The nanobody covers a mostly helical surface on the death domain of rat NF-kappa-B p105, where a patch of hydrophobic side chains lies beside a more polar stretch.

Target sequence: QGDIKQLTEDTRLQLCKLLEIPDPDKNWATLAQKLGLGILNNAFRLSPAPSKTLMDNYEVSGGTIKELVEALRQMGYTEAIEVIQAAF

Starting nanobody: EVQLVESGGGLVQPGGSLTLSCAASGSTSSIFAMAWYRQAPGKKRELVAGILTDGSTDYMDSVKGRFTISRDNAKNSVYLQMNSLRAEDTAVYYCAAFDMDSLILNYWGQGTLVTVSS

Computed backbone of the complex, before any changes:
């Protein structure tokens, strides 16, 4: 799986919506922790769109789709994984 | 436009200490947060420590209690005090800055090498 830039805007939007739910096991803050970006959660929380801010920062830090899928799998977030897999 | 310049890297023995510095210049008024990343050869870049404009800080678990991030607003500089250094801390350390408008790491320095070896 390649660079996160390979995800389409539609796929990123769908994923962000899934990460904005009030479930603490399946939200953007938990994903940030699994991706090694949890230090910045207080910064992400200031964004009007924290999940988008997380994904943008993951992209600029060199994040990969493989690592994203693995983090989602560790969260048990099958629906989010399916959104990513359907894009390929 | 913001430029970041890191300094303070070097060779140090296990258990030793180093202080890294990151000087910001240019249009720095938009900087919301600064962070230190590191990258060891063959490994992914990882976020080590961050400091927000309100002074709040956070650290990756493996460096808590050993590393301290601090800021000097008068000098537009951020520091990483690294104590009790271990071989696994060997990496190129990068300073990065968040743009206030986008909340994204838009600015990166060129890095400073830290080698921890006997």
């Amino acid at each position: 799986q390649g660079d996160i830039k390979q995800l389409t805007e539609d796929t990123r939007l769908q994923l962000c919506k899934l990460l904005e739910i009030p479930d603490p096991d399946k939200n953007w803050a938990t994903l940030a922790q699994k991706l090694g970006l949890g230090i910045l959660n207080n910064a992400f929380r200031l964004s009007p769109a924290p999940s988008k801010t997380l994904m943008d920062n993951y992209e600029v830090s060199g994040g990969t789709i493989k690592e994203l899928v693995e983090a989602l799998r560790q969260m048990g977030y099958t629906e989010a994984i399916e959104v990513i897999q359907a894009a390929f | 436009e913001v430029q970041l310049v890191e300094s303070g890297g070097g060779l140090v023995q296990p258990g030793g200490s180093l202080t890294l510095s990151c000087a910001a210049s240019g249009s720095t008024s938009s900087i919301f947060a600064m962070a230190w990343y590191r990258q060891a050869p063959g490994k992914k870049r990882e976020l080590v420590a961050g400091i927000l404009t309100d002074g709040s800080t956070d650290y990756m678990d493996s460096v808590k209690g050993r590393f301290t991030i601090s800021r000097d607003n008068a000098k537009n500089s951020v520091y990483l005090q690294m104590n009790s250094l271990r071989a696994e801390d060997t990496a190129v350390y990068y300073c990065a800055a968040f743009d206030m408008d986008s909340l994204i790491l838009n600015y990166w320095g060129q890095g400073t090498l830290v080698t921890v070896s006997s």

Numbering runs sequentially along each chain, without an antibody scheme. At the start, the binder's CDR1 lies against target A43 and L46, and CDR2 against I39 and N42. CDR3 reaches from target L40, A43 and S47 across to D56, N57 and V60. The framework also takes part, including a salt bridge from binder K44 to target E67. All structures and effects described here come from computation, with interfaces scored in models and nothing measured by experiment. Every mutation is in the binder and is compared with the current lead.

The first step, L52F in CDR2, is predicted to be harmless but no help. The ring rests on target N42 just as the leucine does, finding no new partner, and the starting design stays.

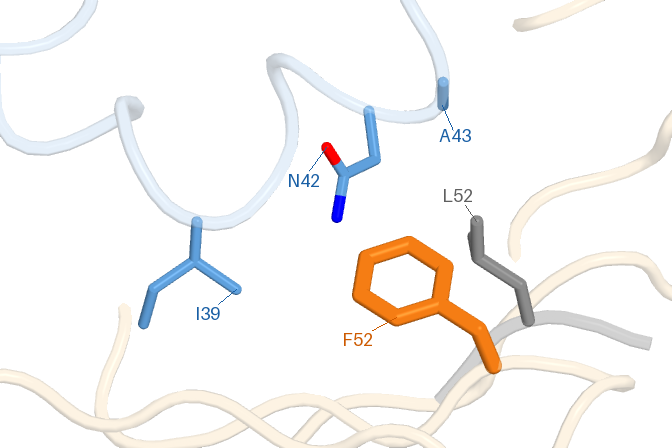
L52F beside target I39, N42 and A43, with the old side chain gray, the new one orange and the target's residues blue. The close-ups each come from a single predicted structure, whose polar contacts are dashed; some don't hold up in repeat predictions, and the text doesn't count them.

With N106S in CDR3, predicted binding is stronger, and this becomes the current lead. Neither side chain holds a steady contact with the target, but binder F98 now packs against target N57. The benefit may be indirect, through how the loop settles.

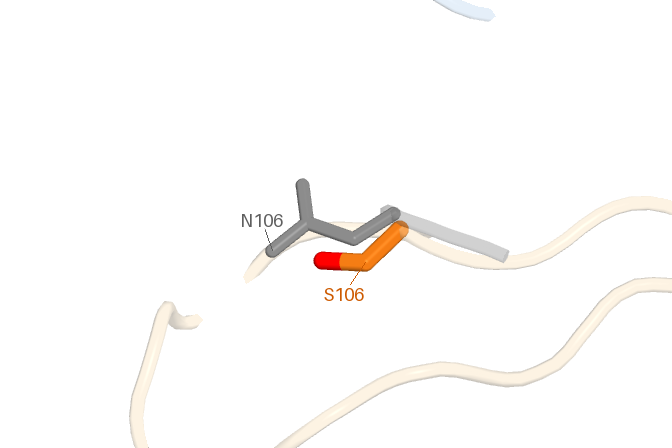
N106S, with no target residue near enough to draw.

Next door, L105S is predicted to be very harmful. The leucine lies on target L40 while its backbone hydrogen-bonds to N57; with serine, the nanobody cannot be placed reliably. The hydrophobic side chain probably helps hold that backbone in position.

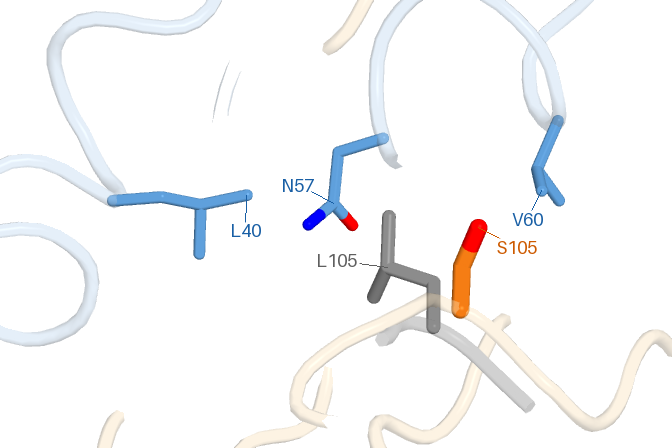
L105S with target L40, N57 and V60.

L103T, also in CDR3, is far inferior by the score. L103 touches target S47 and makes its own backbone hydrogen bond to N57, whereas the threonine variant has no dependable binding mode.

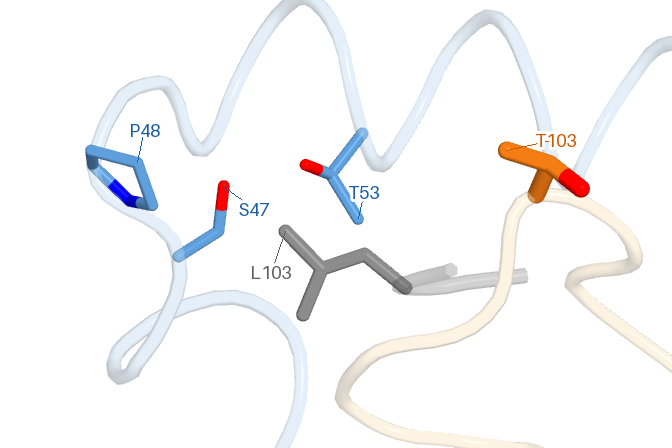
L103T overlaid on the earlier pose, with target S47, P48 and T53.

At the same position, L103G gives weaker predicted binding. Glycine keeps the bond to target N57 and loses the packing on S47. Since removing the side chain costs less than installing threonine, I suspect that branching next to the backbone disturbs this part of the loop.

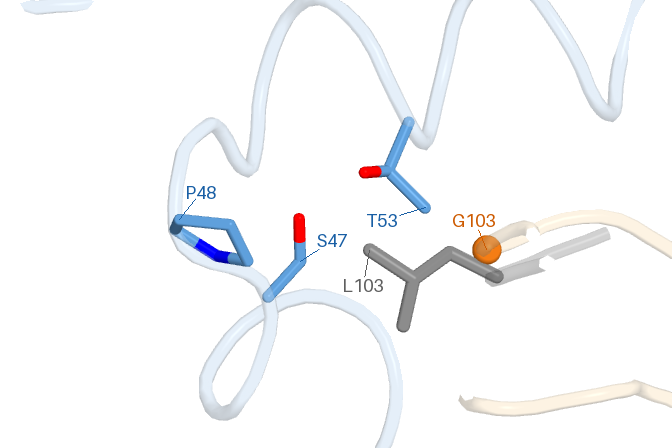
L103G with target S47, P48 and T53.

The next step combines D58Y in CDR2 with M100L and L105H in CDR3, and predicted binding is much weaker. The original residues touch target I39, L46 and L40 respectively, and the variant yields no convincing complex. Losing L105 is a plausible cause, given the serine result, but the blame cannot be apportioned.

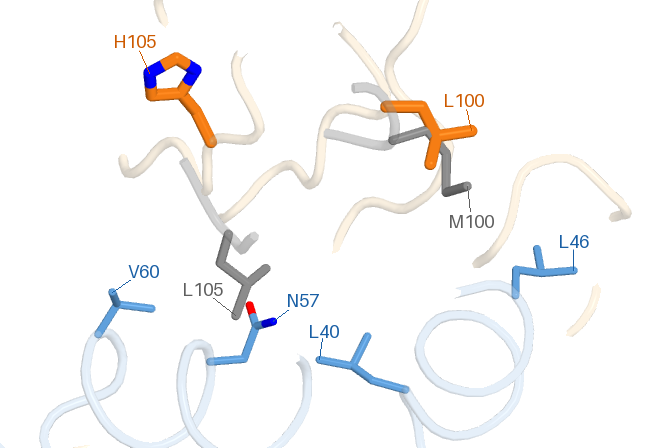
L105H and M100L overlaid on the earlier pose, with target L40, L46, N57 and V60.

I104N in CDR3 is predicted to be severely harmful. Isoleucine sits against target D56 and V60, and with asparagine the binder's placement becomes uncertain. The two are similar in size, which suggests that this spot needs a nonpolar surface to cover the valine.

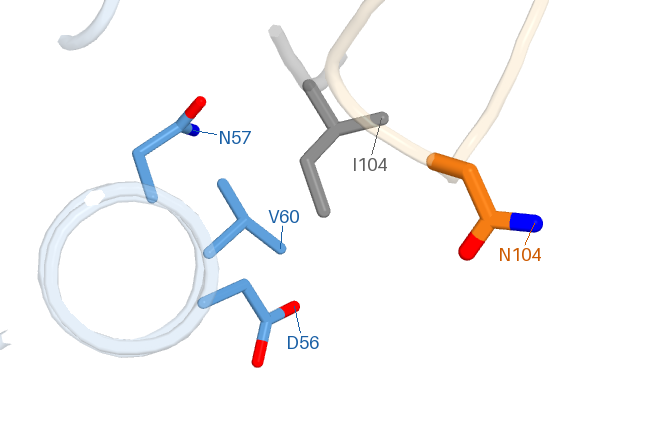
I104N overlaid on the earlier pose, with target D56, N57 and V60.

In CDR1, F32V leaves the score about level and is not kept. Valine retains target L46 but no longer reaches A43. Elsewhere, binder F98 picks up target T53 while binder Y37 lets go of S61, so gains and losses may cancel.

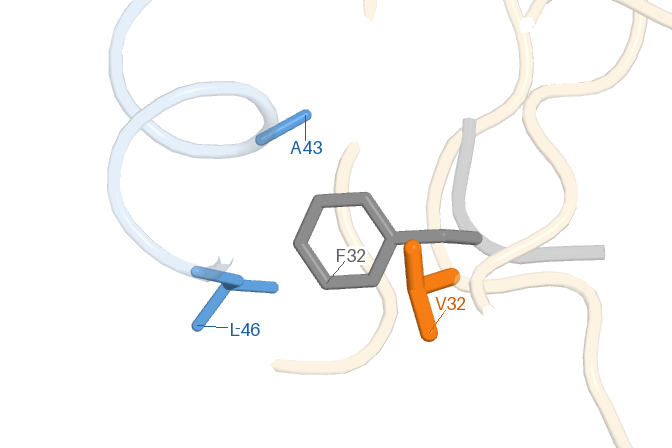
F32V with target A43 and L46.

Together, Y59I in CDR2 and F98T and I104T in CDR3 are far inferior by the score. Y59 only grazes target I39, but F98 packs against A43 and N57, and I104 against D56 and V60. No reliable pose remains, perhaps because two hydrophobic CDR3 residues become small and polar, though none of the mutations is isolated.

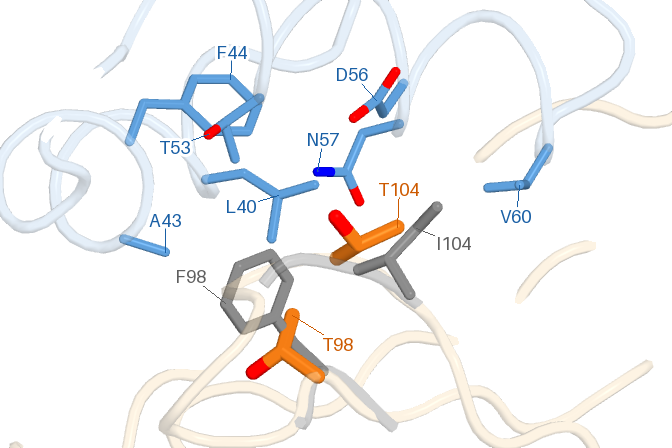
I104T and F98T with target L40, A43, F44, T53, D56, N57 and V60.

F98W alone weakens predicted binding. Tryptophan trades packing on target A43 and N57 for packing on L40 and a hydrogen bond to N57. Binder F32 gains target L40 and binder L105 gains V60, while M100 loses target L46. The larger ring seems to shift the fit, and its new contacts do not compensate.

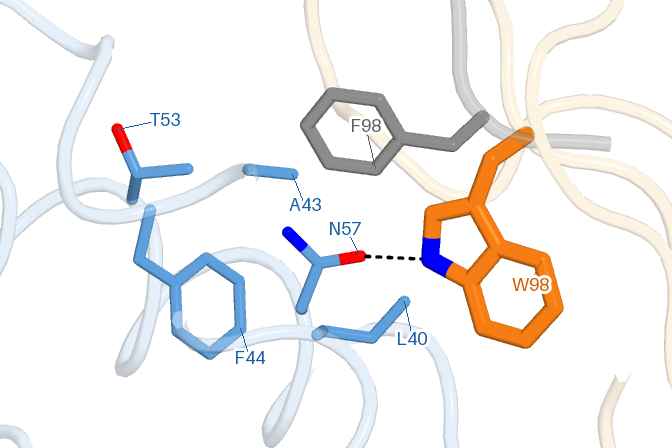
F98W with target L40, A43, F44, T53 and N57.

G50M and L52D in CDR2, made with L103Y, are predicted to be harmful. M50 reaches target L40, and Y103 spreads over L46, S47 and P48 while keeping the backbone bond to N57. However, D52 gives up a faint contact with target N42, and binder M100 comes off L46. These contacts do not reveal which mutation is responsible.

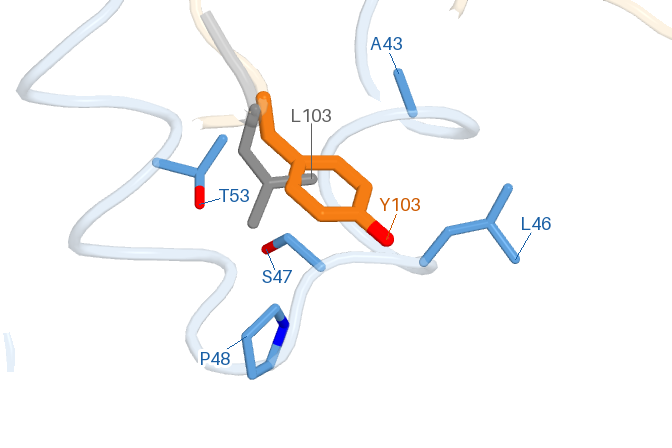
L103Y with target A43, L46, S47, P48 and T53.

Predicted binding is much weaker with D58M in CDR2. Aspartate lies against target I39, and although methionine looks a natural partner for isoleucine, the complex becomes poorly defined. A short polar side chain may matter here for reasons the contact does not show.

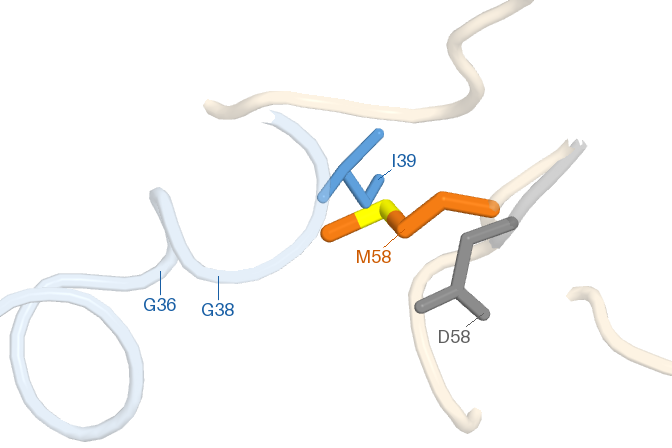
D58M overlaid on the earlier pose, with target G36, G38 and I39.

L52T is far superior by the score and joins N106S in the current lead. Leucine by now only brushes target N42, whereas threonine packs against I39. Binder F32 gains target L40, and M100 moves from target L46 to A43. The shorter residue may let the loops seat more closely on the hydrophobic patch.

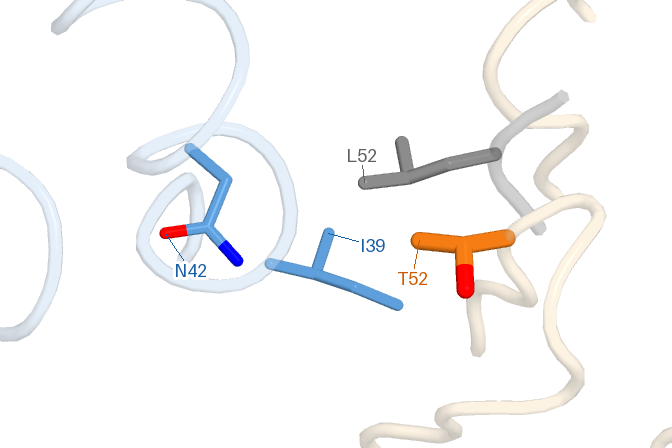
L52T with target I39 and N42.

Back in CDR1, F32Y is predicted to be helpful and is carried forward. Both rings lie on target L40 and A43, so the contacts do not explain the gain. The hydroxyl may suit a partly exposed position, but no new hydrogen bond appears.

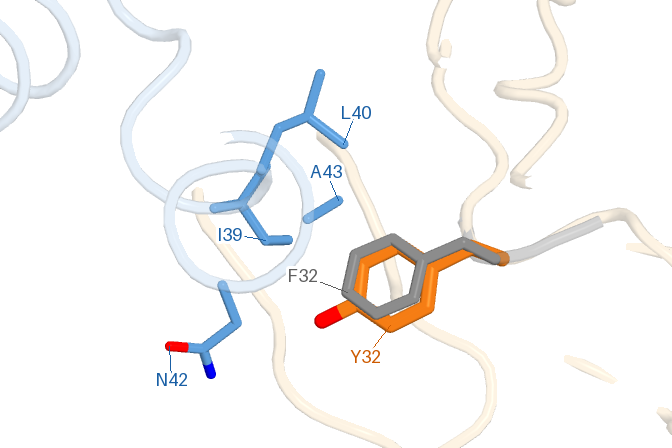
F32Y with target I39, L40, N42 and A43.

Combining G50M, T52Y and I104Q makes predicted binding much weaker. In the current lead, G50 skims target I39, T52 packs against it, and I104 covers D56, N57 and V60. The variant has no trustworthy pose. Bulk at 52 and an amide at 104 are both suspects, though this step cannot separate them from G50M.

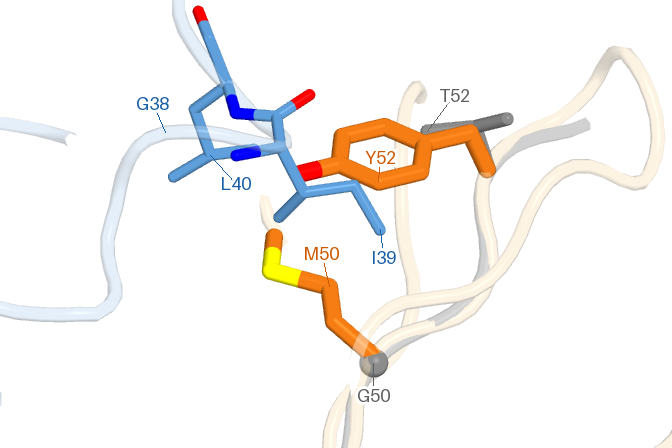
T52Y and G50M overlaid on the earlier pose, with target G38, I39 and L40.

T57I in CDR2 makes no real difference to the score and is dropped. Either residue scarcely reaches target I39, so the added hydrophobic surface probably goes unused.

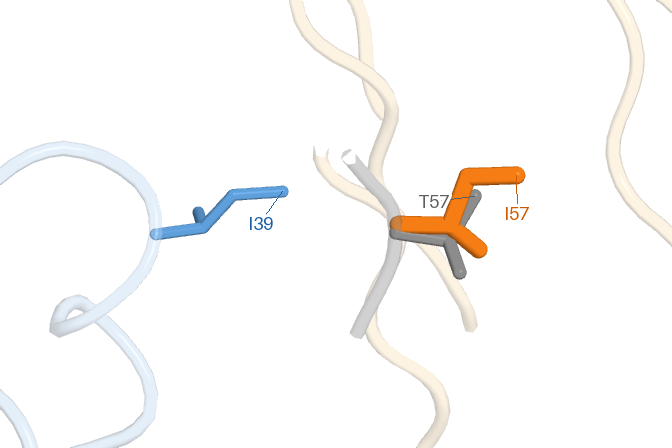
T57I with target I39.

S56T in CDR2, with S102A and I104L in CDR3, is superior by the score, and all three enter the current lead. Position 56 still just grazes target I39, 102 has no lasting contact, and L104 covers D56, N57 and V60 as isoleucine does. The salt bridge from binder K44 to target E67 is lost. Nothing in these contacts assigns the gain to any one mutation.

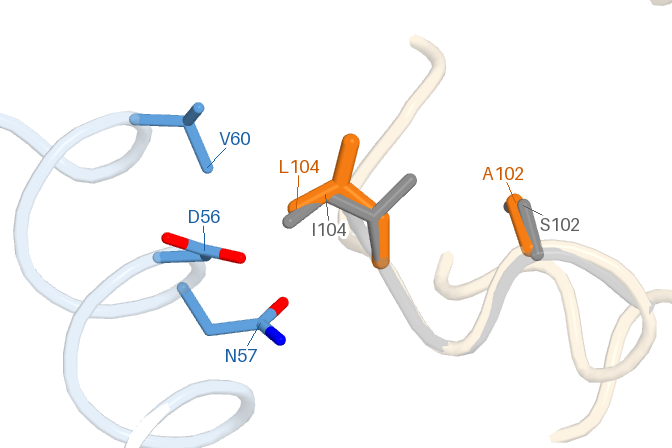
I104L and S102A with target D56, N57 and V60.

A33Y in CDR1 is predicted to be harmless, without a benefit, and is not adopted. Alanine hardly meets target L40, while tyrosine packs on I39 and L40; binder T56 also settles on I39 and the K44 salt bridge returns. Against that, binder Y32 loses target A43 and L47 loses target G36, which may offset the gains.

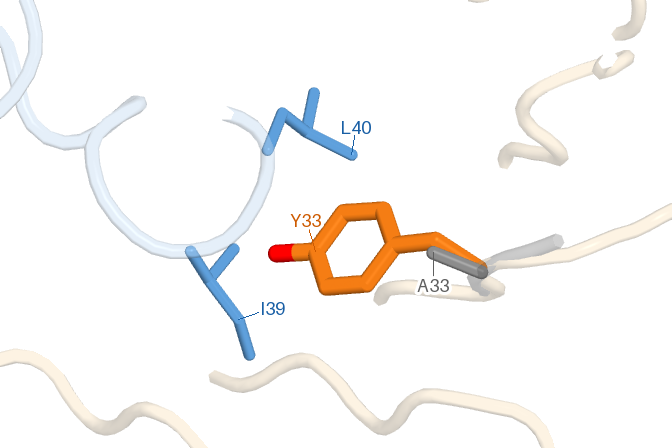
A33Y with target I39 and L40.

With D58N, predicted binding is essentially unchanged, so aspartate stays. Asparagine keeps the packing on target I39 and adds a hydrogen bond to the backbone of G36. Set beside D58M, this suggests that size and polarity matter more here than charge.

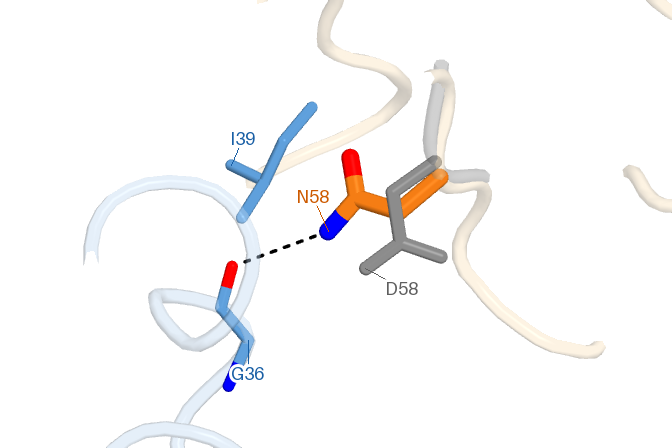
D58N with target G36 and I39.

The best design overall carries F32Y, L52T, S56T, S102A, I104L and N106S. It is far superior to the start by the score, and its interface is predicted with confidence.

Final sequence: EVQLVESGGGLVQPGGSLTLSCAASGSTSSIYAMAWYRQAPGKKRELVAGITTDGTTDYMDSVKGRFTISRDNAKNSVYLQMNSLRAEDTAVYYCAAFDMDALLLSYWGQGTLVTVSS

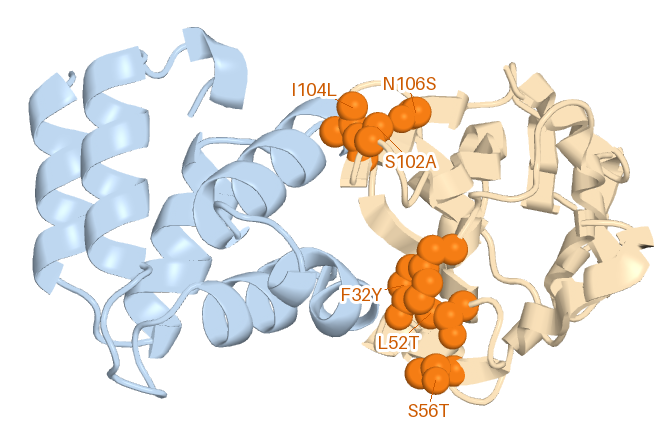
The whole final complex, with the target pale blue, the binder pale orange and the side chains that differ from the start as orange spheres.

For this target, the predictions favor a hydrophobic CDR3 arranged around target N57, which hydrogen-bonds to the backbone of binder L103 and L105. They favor leucine at both positions, leucine or isoleucine at 104 over target V60, and phenylalanine rather than tryptophan at 98, against target L40, A43, F44 and N57. In the other loops they favor tyrosine at 32 on target L40 and A43, and compact residues against target I39: threonine at 52, and aspartate or asparagine at 58. Framework Y37, K44, L47 and W108 complete the footprint, though their side chains are untested.

The changes to avoid are small or polar replacements at 103 to 105 and a long hydrophobic residue at 58. Extra contacts alone are a poor guide, since added packing or a new hydrogen bond often leaves predicted binding no stronger.